# An antibody Fv against a Burkholderia DUF2384 protein

The starting design was an antibody Fv that rested mainly on its heavy-chain loops against a DUF2384 domain-containing protein from Burkholderia, possibly a single domain of it.

Target: MPIVSAQHFAAALHIDMQTLARLAHVHRNTISRLPGAESVQKYLRDALRVIRAATDISGDIRSTLFWYRNDPLPTFGYKTAEELISEGRTEDLLRYC

Starting design: VH: EVKLVESEGGLVQPGSSMKFSCTASGFTFILSLMAWVRQVPGKGLEWVANIYGFKGYIDYLDSLKSRFIISRDNAKNILYLQMSSLKSEDTATYYCARNLTPYTFDYWGQGTTLTVSS VL: DIVMTQSQKFMSTSVGDRVSVTCKASQNVDNKLAWYQQKPGQSPKALIYSASSRASGVPDRFTGSGSGTDFTLTINNVQSEDLAYFCQQFSEKSWTFGGGTKLEIK

The predicted pose of the binder on its target:
């Protein structure tokens, strides 16, 4: 499977590596030492799947990235897509989309 | 550039109905959290309702939810507020607003005034 | 509902002064607090989000501080006439504003 760049992902969402590490439930040194680590790559791929699904509906990647980080989802207790993916609820969120 | 333009306001009698629209441009409307916020003359701001992007879930100020209906037309990029059984206390300037992160209304329309008076 | 209280409705000041506008929440809102500026005849403009972060294009003479229940907007080098400042919080089901504080420039 291709390795997703944590650095490019973080840059696109305007987050730092400490934030990304917290979302992926790893120490930030894991991202720098083991960029292909399964826990990091699972988070990144799950996030990209949700972002792709929402972008297919919206037609605009920039608006989707704002939605991903910031819009509370009432159906999911007002959590954001970012939080839901971090909690392992990616499949529920994909069905929502 | 983000633009929010509310429809023309009006003077109505108590018990009447009124519908405001807000035309949005410069952003992807279907995903955006949209809101109505009102300002009573000489007083502060009062949140009226939100409508969330995508599935269009809605939250209302509890005291207004029996009389006010927020809705959206994602094909036309228009937000609506339908107001019924209007009372004098509904006299206010009504603003269309968009949420940007986190939990802040970053773009506001210029406002439209409703006056409810006999 | 969470009540946001701005105890001073009016504050007299002069150009160049430093003023502090306060806002108190009736219960803990963490850092989920915003500040808005409103000029006469205009719609509100976001100044501060997340209690202390400046919105894009807002000069650094505006600073937000506080968390939990007690919040302050500090305005250095006051420049404008008849400006109003409002705080706002978000909880899951409600968005409530303070009553506002109007600066009166002498």
């Amino acid at each position: 499977m291709p390795i997703v760049s944590a650095q490019h992902f973080a840059a696109a969402l305007h987050i730092d590596m400490q934030t990304l590490a917290r979302l992926a439930h790893v120490h930030r040194n894991t991202i720098s030492r083991l960029p292909g680590a399964e826990s990091v790559q699972k988070y990144l791929r799950d996030a990209l799947r949700v972002i792709r699904a929402a972008t297919d509906i919206s037609g605009d990647i920039r608006s989707t990235l704002f939605w991903y980080r910031n819009d509370p989802l009432p159906t999911f207790g007002y959590k954001t897509a970012e939080e839901l993916i971090s909690e392992g609820r990616t499949e529920d969120l994909l069905r929502y989309c | 550039e983000v633009k929010l333009v509310e429809s023309e306001g009006g003077l109505v009698q108590p018990g009447s109905s009124m519908k405001f629209s807000c035309t949005a441009s410069g952003f992807t409307f279907i995903l955006s959290l949209m809101a109505w916020v009102r300002q009573v003359p000489g007083k502060g701001l009062e949140w009226v309702a939100n409508i969330y992007g995508f599935k269009g879930y809605i939250d209302y100020l509890d005291s207004l939810k029996s009389r006010f209906i927020i809705s959206r037309d994602n094909a036309k990029n228009i937000l609506y507020l339908q107001m019924s059984s209007l009372k004098s206390e509904d006299t206010a300037t009504y603003y269309c607003a968009r949420n940007l992160t986190p939990y802040t209304f970053d773009y506001w329309g210029q406002g439209t005034t409703l006056t409810v008076s006999s | 509902d969470i009540v946001m209280t701005q105890s001073q409705k009016f504050m007299s000041t002069s150009v160049g002064d430093r003023v502090s506008v306060t806002c108190k929440a009736s219960q803990n809102v963490d850092n989920k607090l915003a500040w808005y500026q409103q000029k006469p005849g205009q719609s509100p403009k976001a100044l501060i989000y997340s209690a202390s972060s400046r919105a894009s294009g807002v000069p650094d003479r505006f600073t937000g501080s506080g968390s939990g229940t007690d919040f302050t907007l500090t305005i250095n080098n006051v420049q404008s006439e008849d400006l109003a400042y409002f705080c706002q919080q978000f909880s899951e089901k409600s968005w409530t504003f303070g009553g506002g504080t109007k600066l009166e420039i002498k």

All structures and effects described here were computed, not measured. Binder residues carry H: (heavy) or L: (light) and are numbered sequentially along each chain; target residues have no prefix.

In CDR-H1, H:Leu31 lay against the helical residues Ser58, Ser63, Thr64 and Trp67, while H:Thr28 hydrogen-bonded to Asp60 and Ser63. In CDR-H2, H:Phe54 met Ile57, and H:Tyr52 and H:Tyr57 covered the target loop around Pro74. H:Leu100 touched Phe66, and CDR-L3 reached Tyr78. Each variant was compared with the template, the best design up to that point.

## CDR-H1 and CDR-H2

H:S32A with H:F54M was predicted to destabilize the complex. H:Ser32 had no steady contact, whereas H:Phe54 had leaned on Ile57. The variant could not be placed reliably, so neither mutation could be singled out.

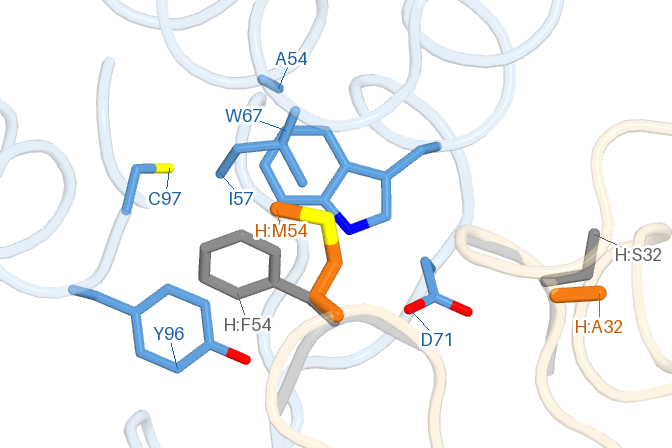
H:F54M and H:S32A near Ile57, Trp67 and Asp71, with old side chains gray, new ones orange and target residues blue. In every panel, a dashed line is a polar contact in that particular model; the discussion ignores those that don't recur across predictions.

H:S32K with H:Y57H left predicted stability about the same, and the template stayed. The lysine only grazed Phe66. Histidine, shorter than tyrosine, kept Pro74 but gave up Tyr96 and the hydrogen bond to Thr75, suggesting that those contacts were dispensable or offset.

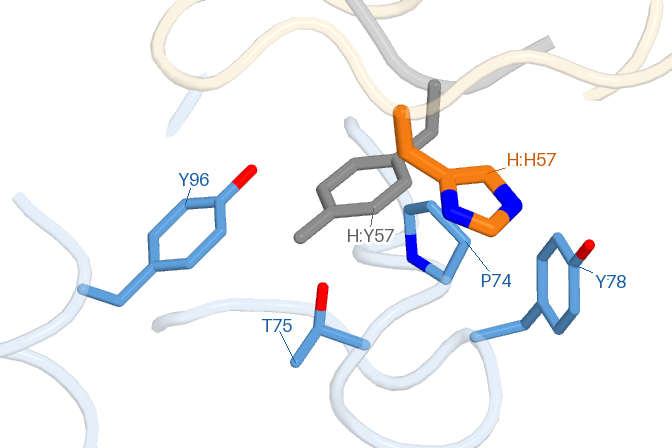
H:Y57H beside Pro74, Thr75 and Tyr96.

Combining H:L31Q and H:Y52A brought a predicted loss, with no dependable binding geometry. A polar amide replaced the leucine against Trp67, and alanine removed the ring on Pro72 and Pro74. Either could have cost packing.

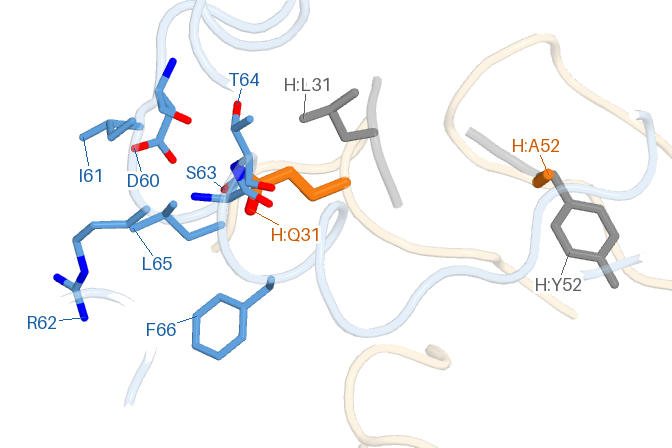
H:L31Q and H:Y52A overlaid on the template's pose, near Ser63, Thr64 and Phe66.

H:Y52I with H:F54L was also predicted to destabilize the complex. Branched aliphatic side chains replaced the rings facing the prolines and Ile57. Both sites stayed hydrophobic, yet the Fv found no convincing position.

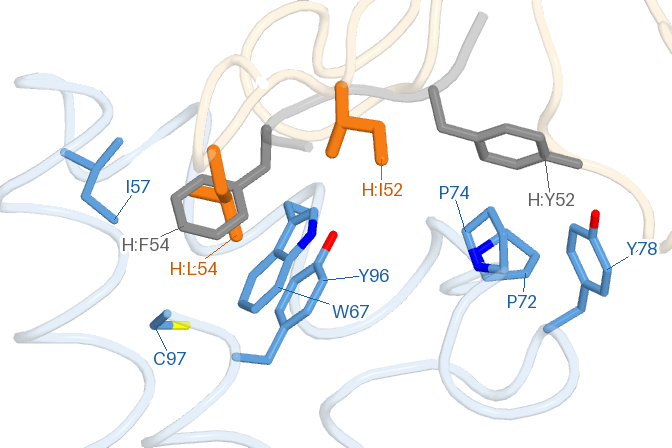
H:F54L and H:Y52I near Ile57, Pro72 and Pro74.

## Loops facing Phe66, Tyr78 and their neighbours

H:L100Y and L:E92W together gave a predicted loss. Larger aromatics replaced the residues touching Phe66 and Tyr78, respectively. Crowding was possible, but the placement was too uncertain to tell.

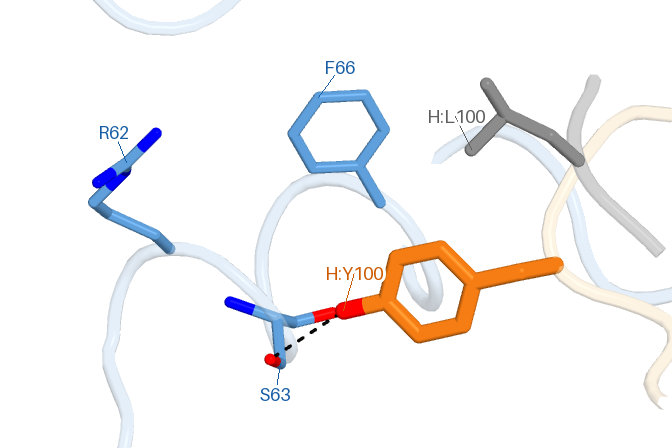
H:L100Y beside Arg62, Ser63 and Phe66.

The set H:L31R, H:Y52V, H:D59Y and L:E92I was predicted to weaken the complex. It put a charge against the helices, shrank the side chain on the prolines and removed the carboxylate through which H:Asp59 bonded to Tyr78. No trustworthy arrangement emerged.

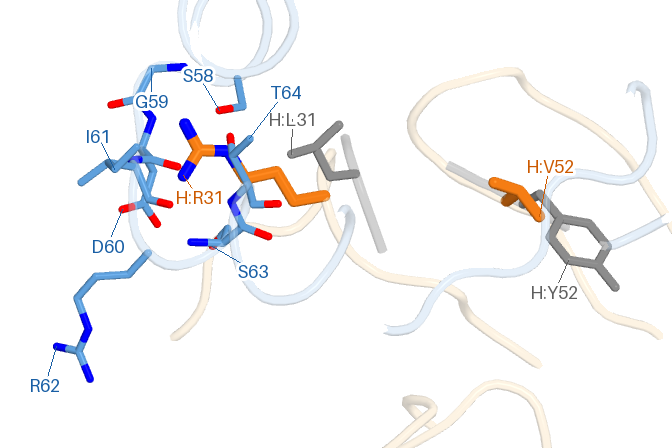
H:L31R and H:Y52V superimposed on the template's pose, with the target stretch from Ser58 to Thr64.

A predicted loss followed H:I30V, H:S32R, H:L33T and H:D59S. Side chains shortened where H:Ile30 had met Ser58, H:Leu33 had brushed Asp71 and H:Asp59 had bonded to Tyr78. Arginine added bulk and charge, and the docking became uncertain.

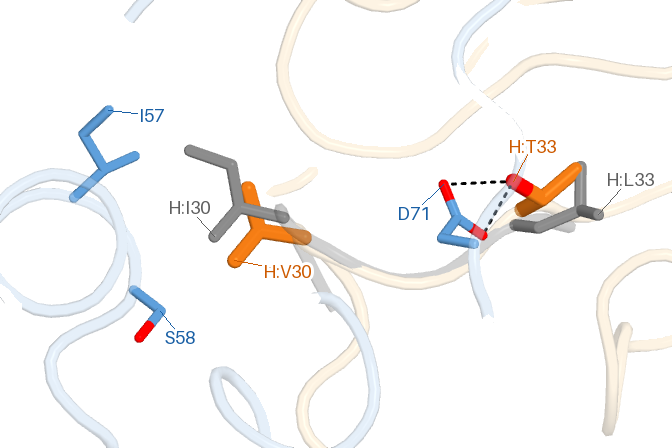
H:I30V and H:L33T near Ile57, Ser58 and Asp71.

H:Y57R with H:Y103K was predicted to destabilize the complex. Two tyrosines became cations, although only H:Tyr57 had made steady contacts, with Pro74, Thr75 and Tyr96. Without a reliable model, the cause stayed open.

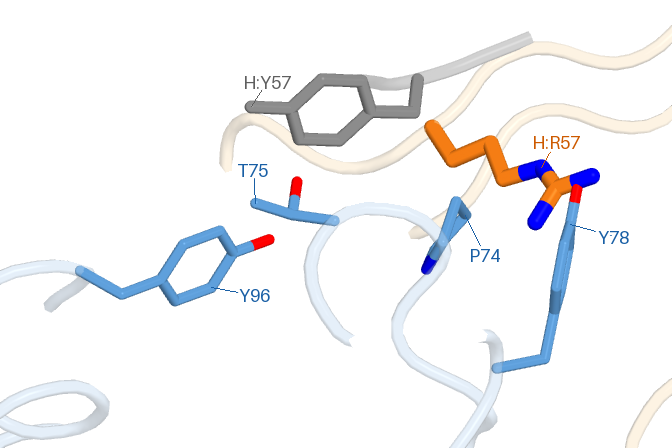
H:Y57R laid onto the template's pose beside Pro74, Thr75 and Tyr96.

For H:F54K with L:E92R, the prediction was a loss, again without a settled orientation. Lysine would be a poor partner for nonpolar Ile57, but the charge reversal beside Tyr78 could also have mattered.

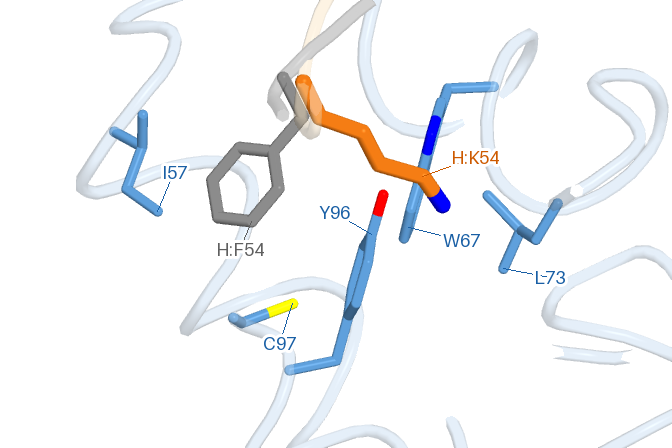
H:F54K overlaid on the template's pose near Ile57, Trp67 and Tyr96.

## Around the target loop from Asp71 to Thr75

H:L33E with H:Y52L produced a predicted loss and no clear binding mode. Glutamate near Asp71 may have been repelled, while leucine lacked the flat face that tyrosine had offered the prolines.

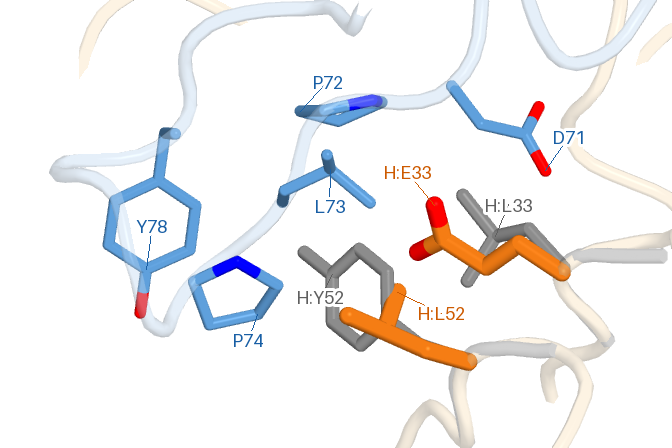
H:Y52L and H:L33E placed on the template's pose, near Asp71, Pro72 and Pro74.

H:S32M with H:Y52E was predicted to stabilize the complex greatly, and this variant became the template. The pose shifted. Where serine had made no steady contact, methionine lay against Phe66, Trp67 and Asp71, its flexible, nonpolar chain suiting the aromatic rings. Glutamate stayed on Pro74 and hydrogen-bonded to Tyr96 and to both the backbone and side chain of Thr75, satisfying donors that the aliphatic replacements could not.

The backbones of H:Leu31 and H:Leu33 also gained hydrogen bonds to Trp67 and Asp71, respectively, while H:Thr28 left Asp60 and H:Ile30 left Ser58. The two mutations shared the credit.

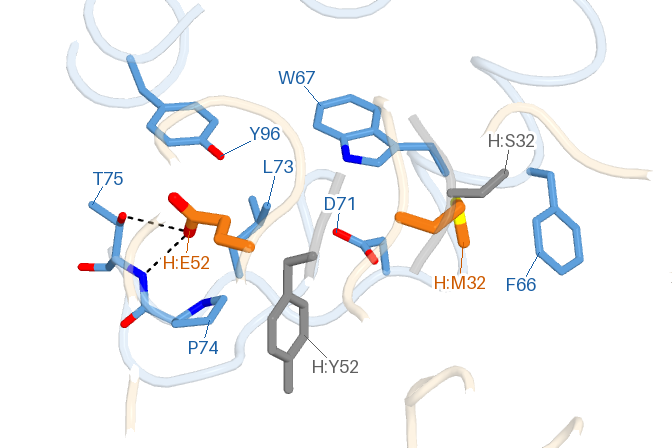
H:Y52E and H:S32M among Phe66, Trp67, Asp71, Thr75 and Tyr96.

H:F54L with H:L100I gave a predicted gain, and both were carried forward. Leucine preserved the ring's contacts with Ile57, Trp67 and Tyr96, while isoleucine touched Phe66 and Asn70 more lightly. These contacts did not explain the gain. H:F54L had earlier been part of a loss, so its partner mutation or the pose probably mattered.

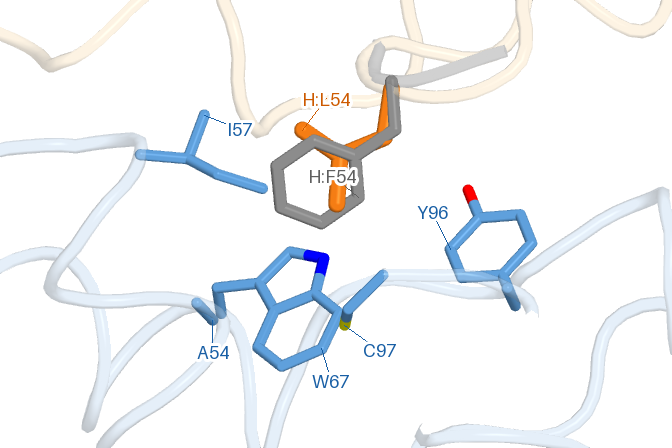
H:F54L among Ile57, Trp67 and Tyr96.

## Beside Phe66, Trp67 and Asn70

H:R98W with L:F90A was predicted to destabilize the complex sharply. Tryptophan still met Phe66, as arginine had, but alanine lost the phenylalanine's contact with Tyr78. H:Thr101 also lost its backbone hydrogen bond to Asn70 and its contact with Thr80, suggesting that CDR-H3 had been disturbed.

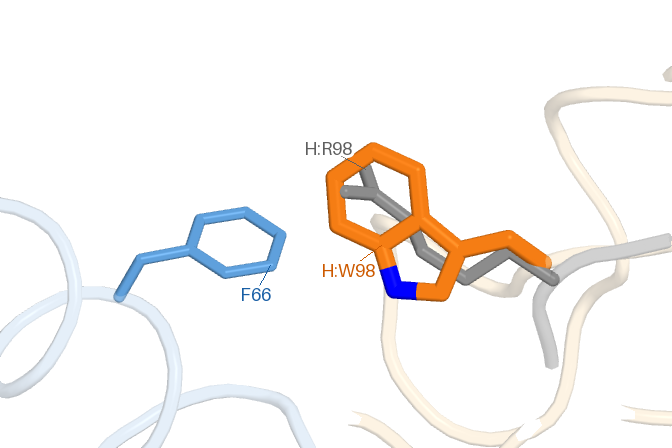
H:R98W beside Phe66.

H:L31G with H:Y57K incurred a large predicted loss. Leucine had spanned Ser58, Ser63 and Trp67; glycine hardly reached the target and lost the backbone bond to Trp67. Lysine retained Pro74 but not Thr75. The missing leucine seemed the likelier cause.

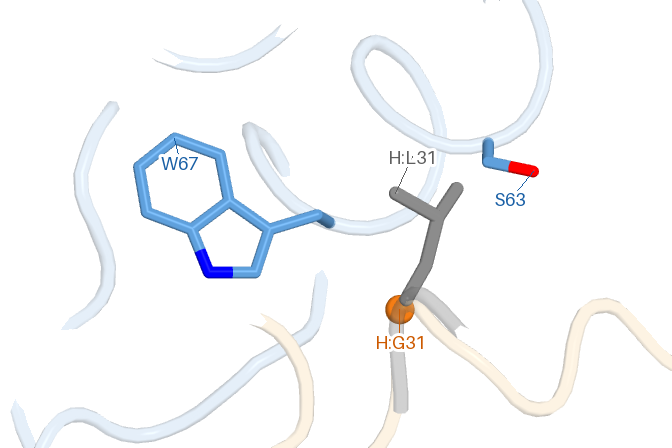
H:L31G near Ser63 and Trp67, with the old binder laid onto the new pose.

H:L31I with H:T101I was predicted to be strongly destabilizing. H:Ile31 kept the leucine's partners and backbone bond. H:Ile101, however, lost the backbone bond to Asn70 and the packing against Thr80. That was the more visible damage, although isoleucine's different branching at H:31 could have contributed.

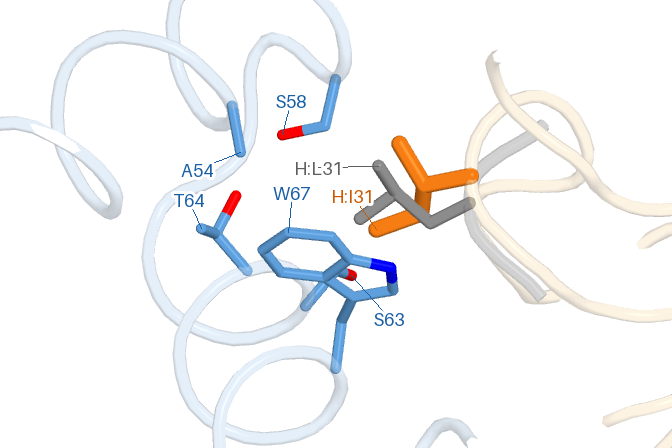
H:L31I against Ser58, Ser63 and Trp67.

## Across the heavy-chain loops

H:T28A, H:Y57K, H:N99L and H:Y103F together were predicted to stabilize the complex, giving a new template. Alanine surrendered the hydrogen bond to Ser63, while the other three kept their predecessors' partners: H:Lys57 on Pro74 and Thr75, H:Leu99 lightly on Asp71 and Pro72, and H:Phe103 on Tyr78.

Elsewhere, H:Ile30 reached Ile57, H:Asn50 bonded to Tyr78, and H:Glu52 gained Leu73 but lost its bond to Tyr96. No single cause stood out. The tolerance of H:Y57K here strengthened the suspicion against H:L31G.

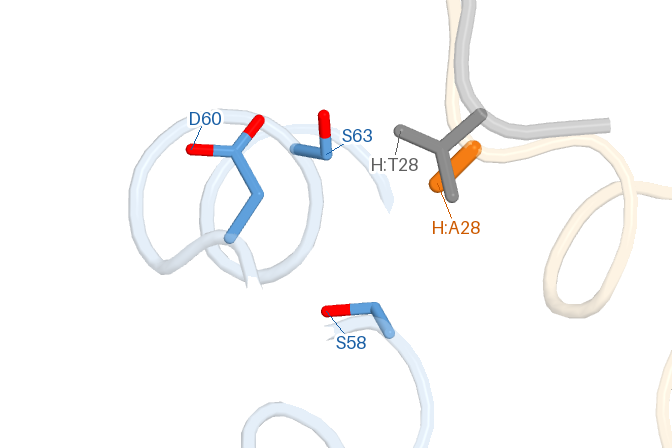
H:T28A near Ser58, Asp60 and Ser63.

H:L99F with H:T101I was predicted to be roughly neutral and was not adopted. Phenylalanine settled against Pro72 and Tyr78, while L:Phe90 lost Tyr78, perhaps an even trade. This time H:Ile101 retained Thr80 and the Asn70 backbone bond, suggesting that these contacts mattered more than threonine itself.

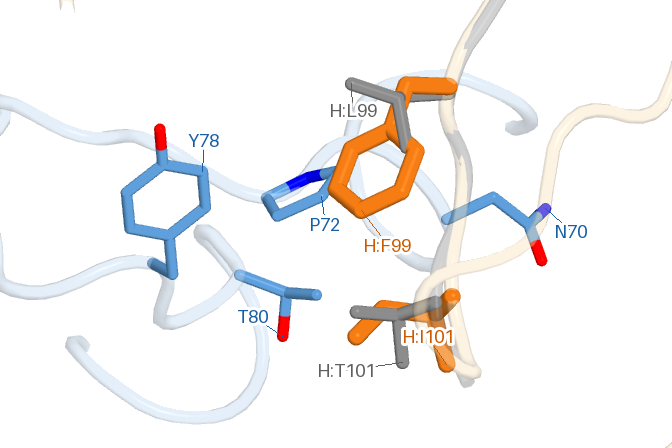
H:T101I and H:L99F near Asn70, Pro72, Tyr78 and Thr80.

H:L31N, H:E52N, H:L54M and H:I100V led to a large predicted loss. H:Asn31 still touched Trp67 but lost the backbone bond, along with Ser58 and Thr64. H:Asn52, shorter than glutamate and uncharged, bonded to Tyr96 but lost both bonds to Thr75. Methionine kept Ile57 and Tyr96, and valine kept Phe66 and Asn70, so the asparagines were the likelier causes.

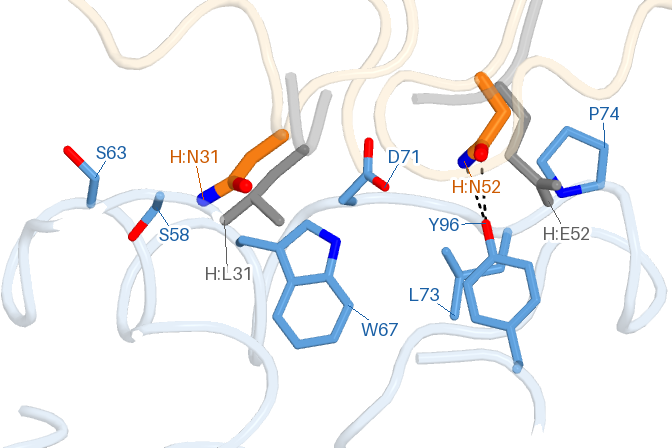
H:L31N and H:E52N near Ser58, Trp67, Pro74 and Tyr96.

## The final interface

The best design carried H:T28A, H:S32M, H:Y52E, H:F54L, H:Y57K, H:N99L, H:L100I and H:Y103F, with the light chain unchanged. It showed a large predicted gain over the start and a confidently modelled interface.

Final design: VH: EVKLVESEGGLVQPGSSMKFSCTASGFAFILMLMAWVRQVPGKGLEWVANIEGLKGKIDYLDSLKSRFIISRDNAKNILYLQMSSLKSEDTATYYCARLITPFTFDYWGQGTTLTVSS VL: DIVMTQSQKFMSTSVGDRVSVTCKASQNVDNKLAWYQQKPGQSPKALIYSASSRASGVPDRFTGSGSGTDFTLTINNVQSEDLAYFCQQFSEKSWTFGGGTKLEIK

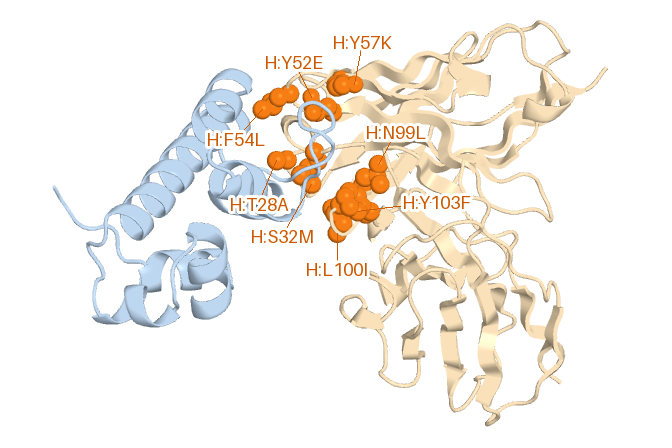
The whole final complex, with the target pale blue, the binder pale orange and mutated side chains as orange spheres.

## What this target wants from a binder

On the helical surface, the predictions favored nonpolar side chains: leucine at H:31 and methionine at H:32 around Trp67, leucine at H:54 against Ile57 and Tyr96, and isoleucine at H:100 beside Phe66.

They also favored specific hydrogen bonds, from glutamate at H:52 to Thr75 and from the backbones of H:31, H:33 and H:101 to Trp67, Asp71 and Asn70, respectively. Tyr78 was held by phenylalanines at H:103 and L:90 and by polar H:Asn50 and H:Asp59. H:28 and H:57 appeared more tolerant.

Mutations always came in groups, so the warnings are inferences. The predictions argued against replacing H:Leu31, putting aliphatic residues or asparagine at H:52, combining H:R98W with L:F90A, and making changes that pull CDR-H3 away from Asn70.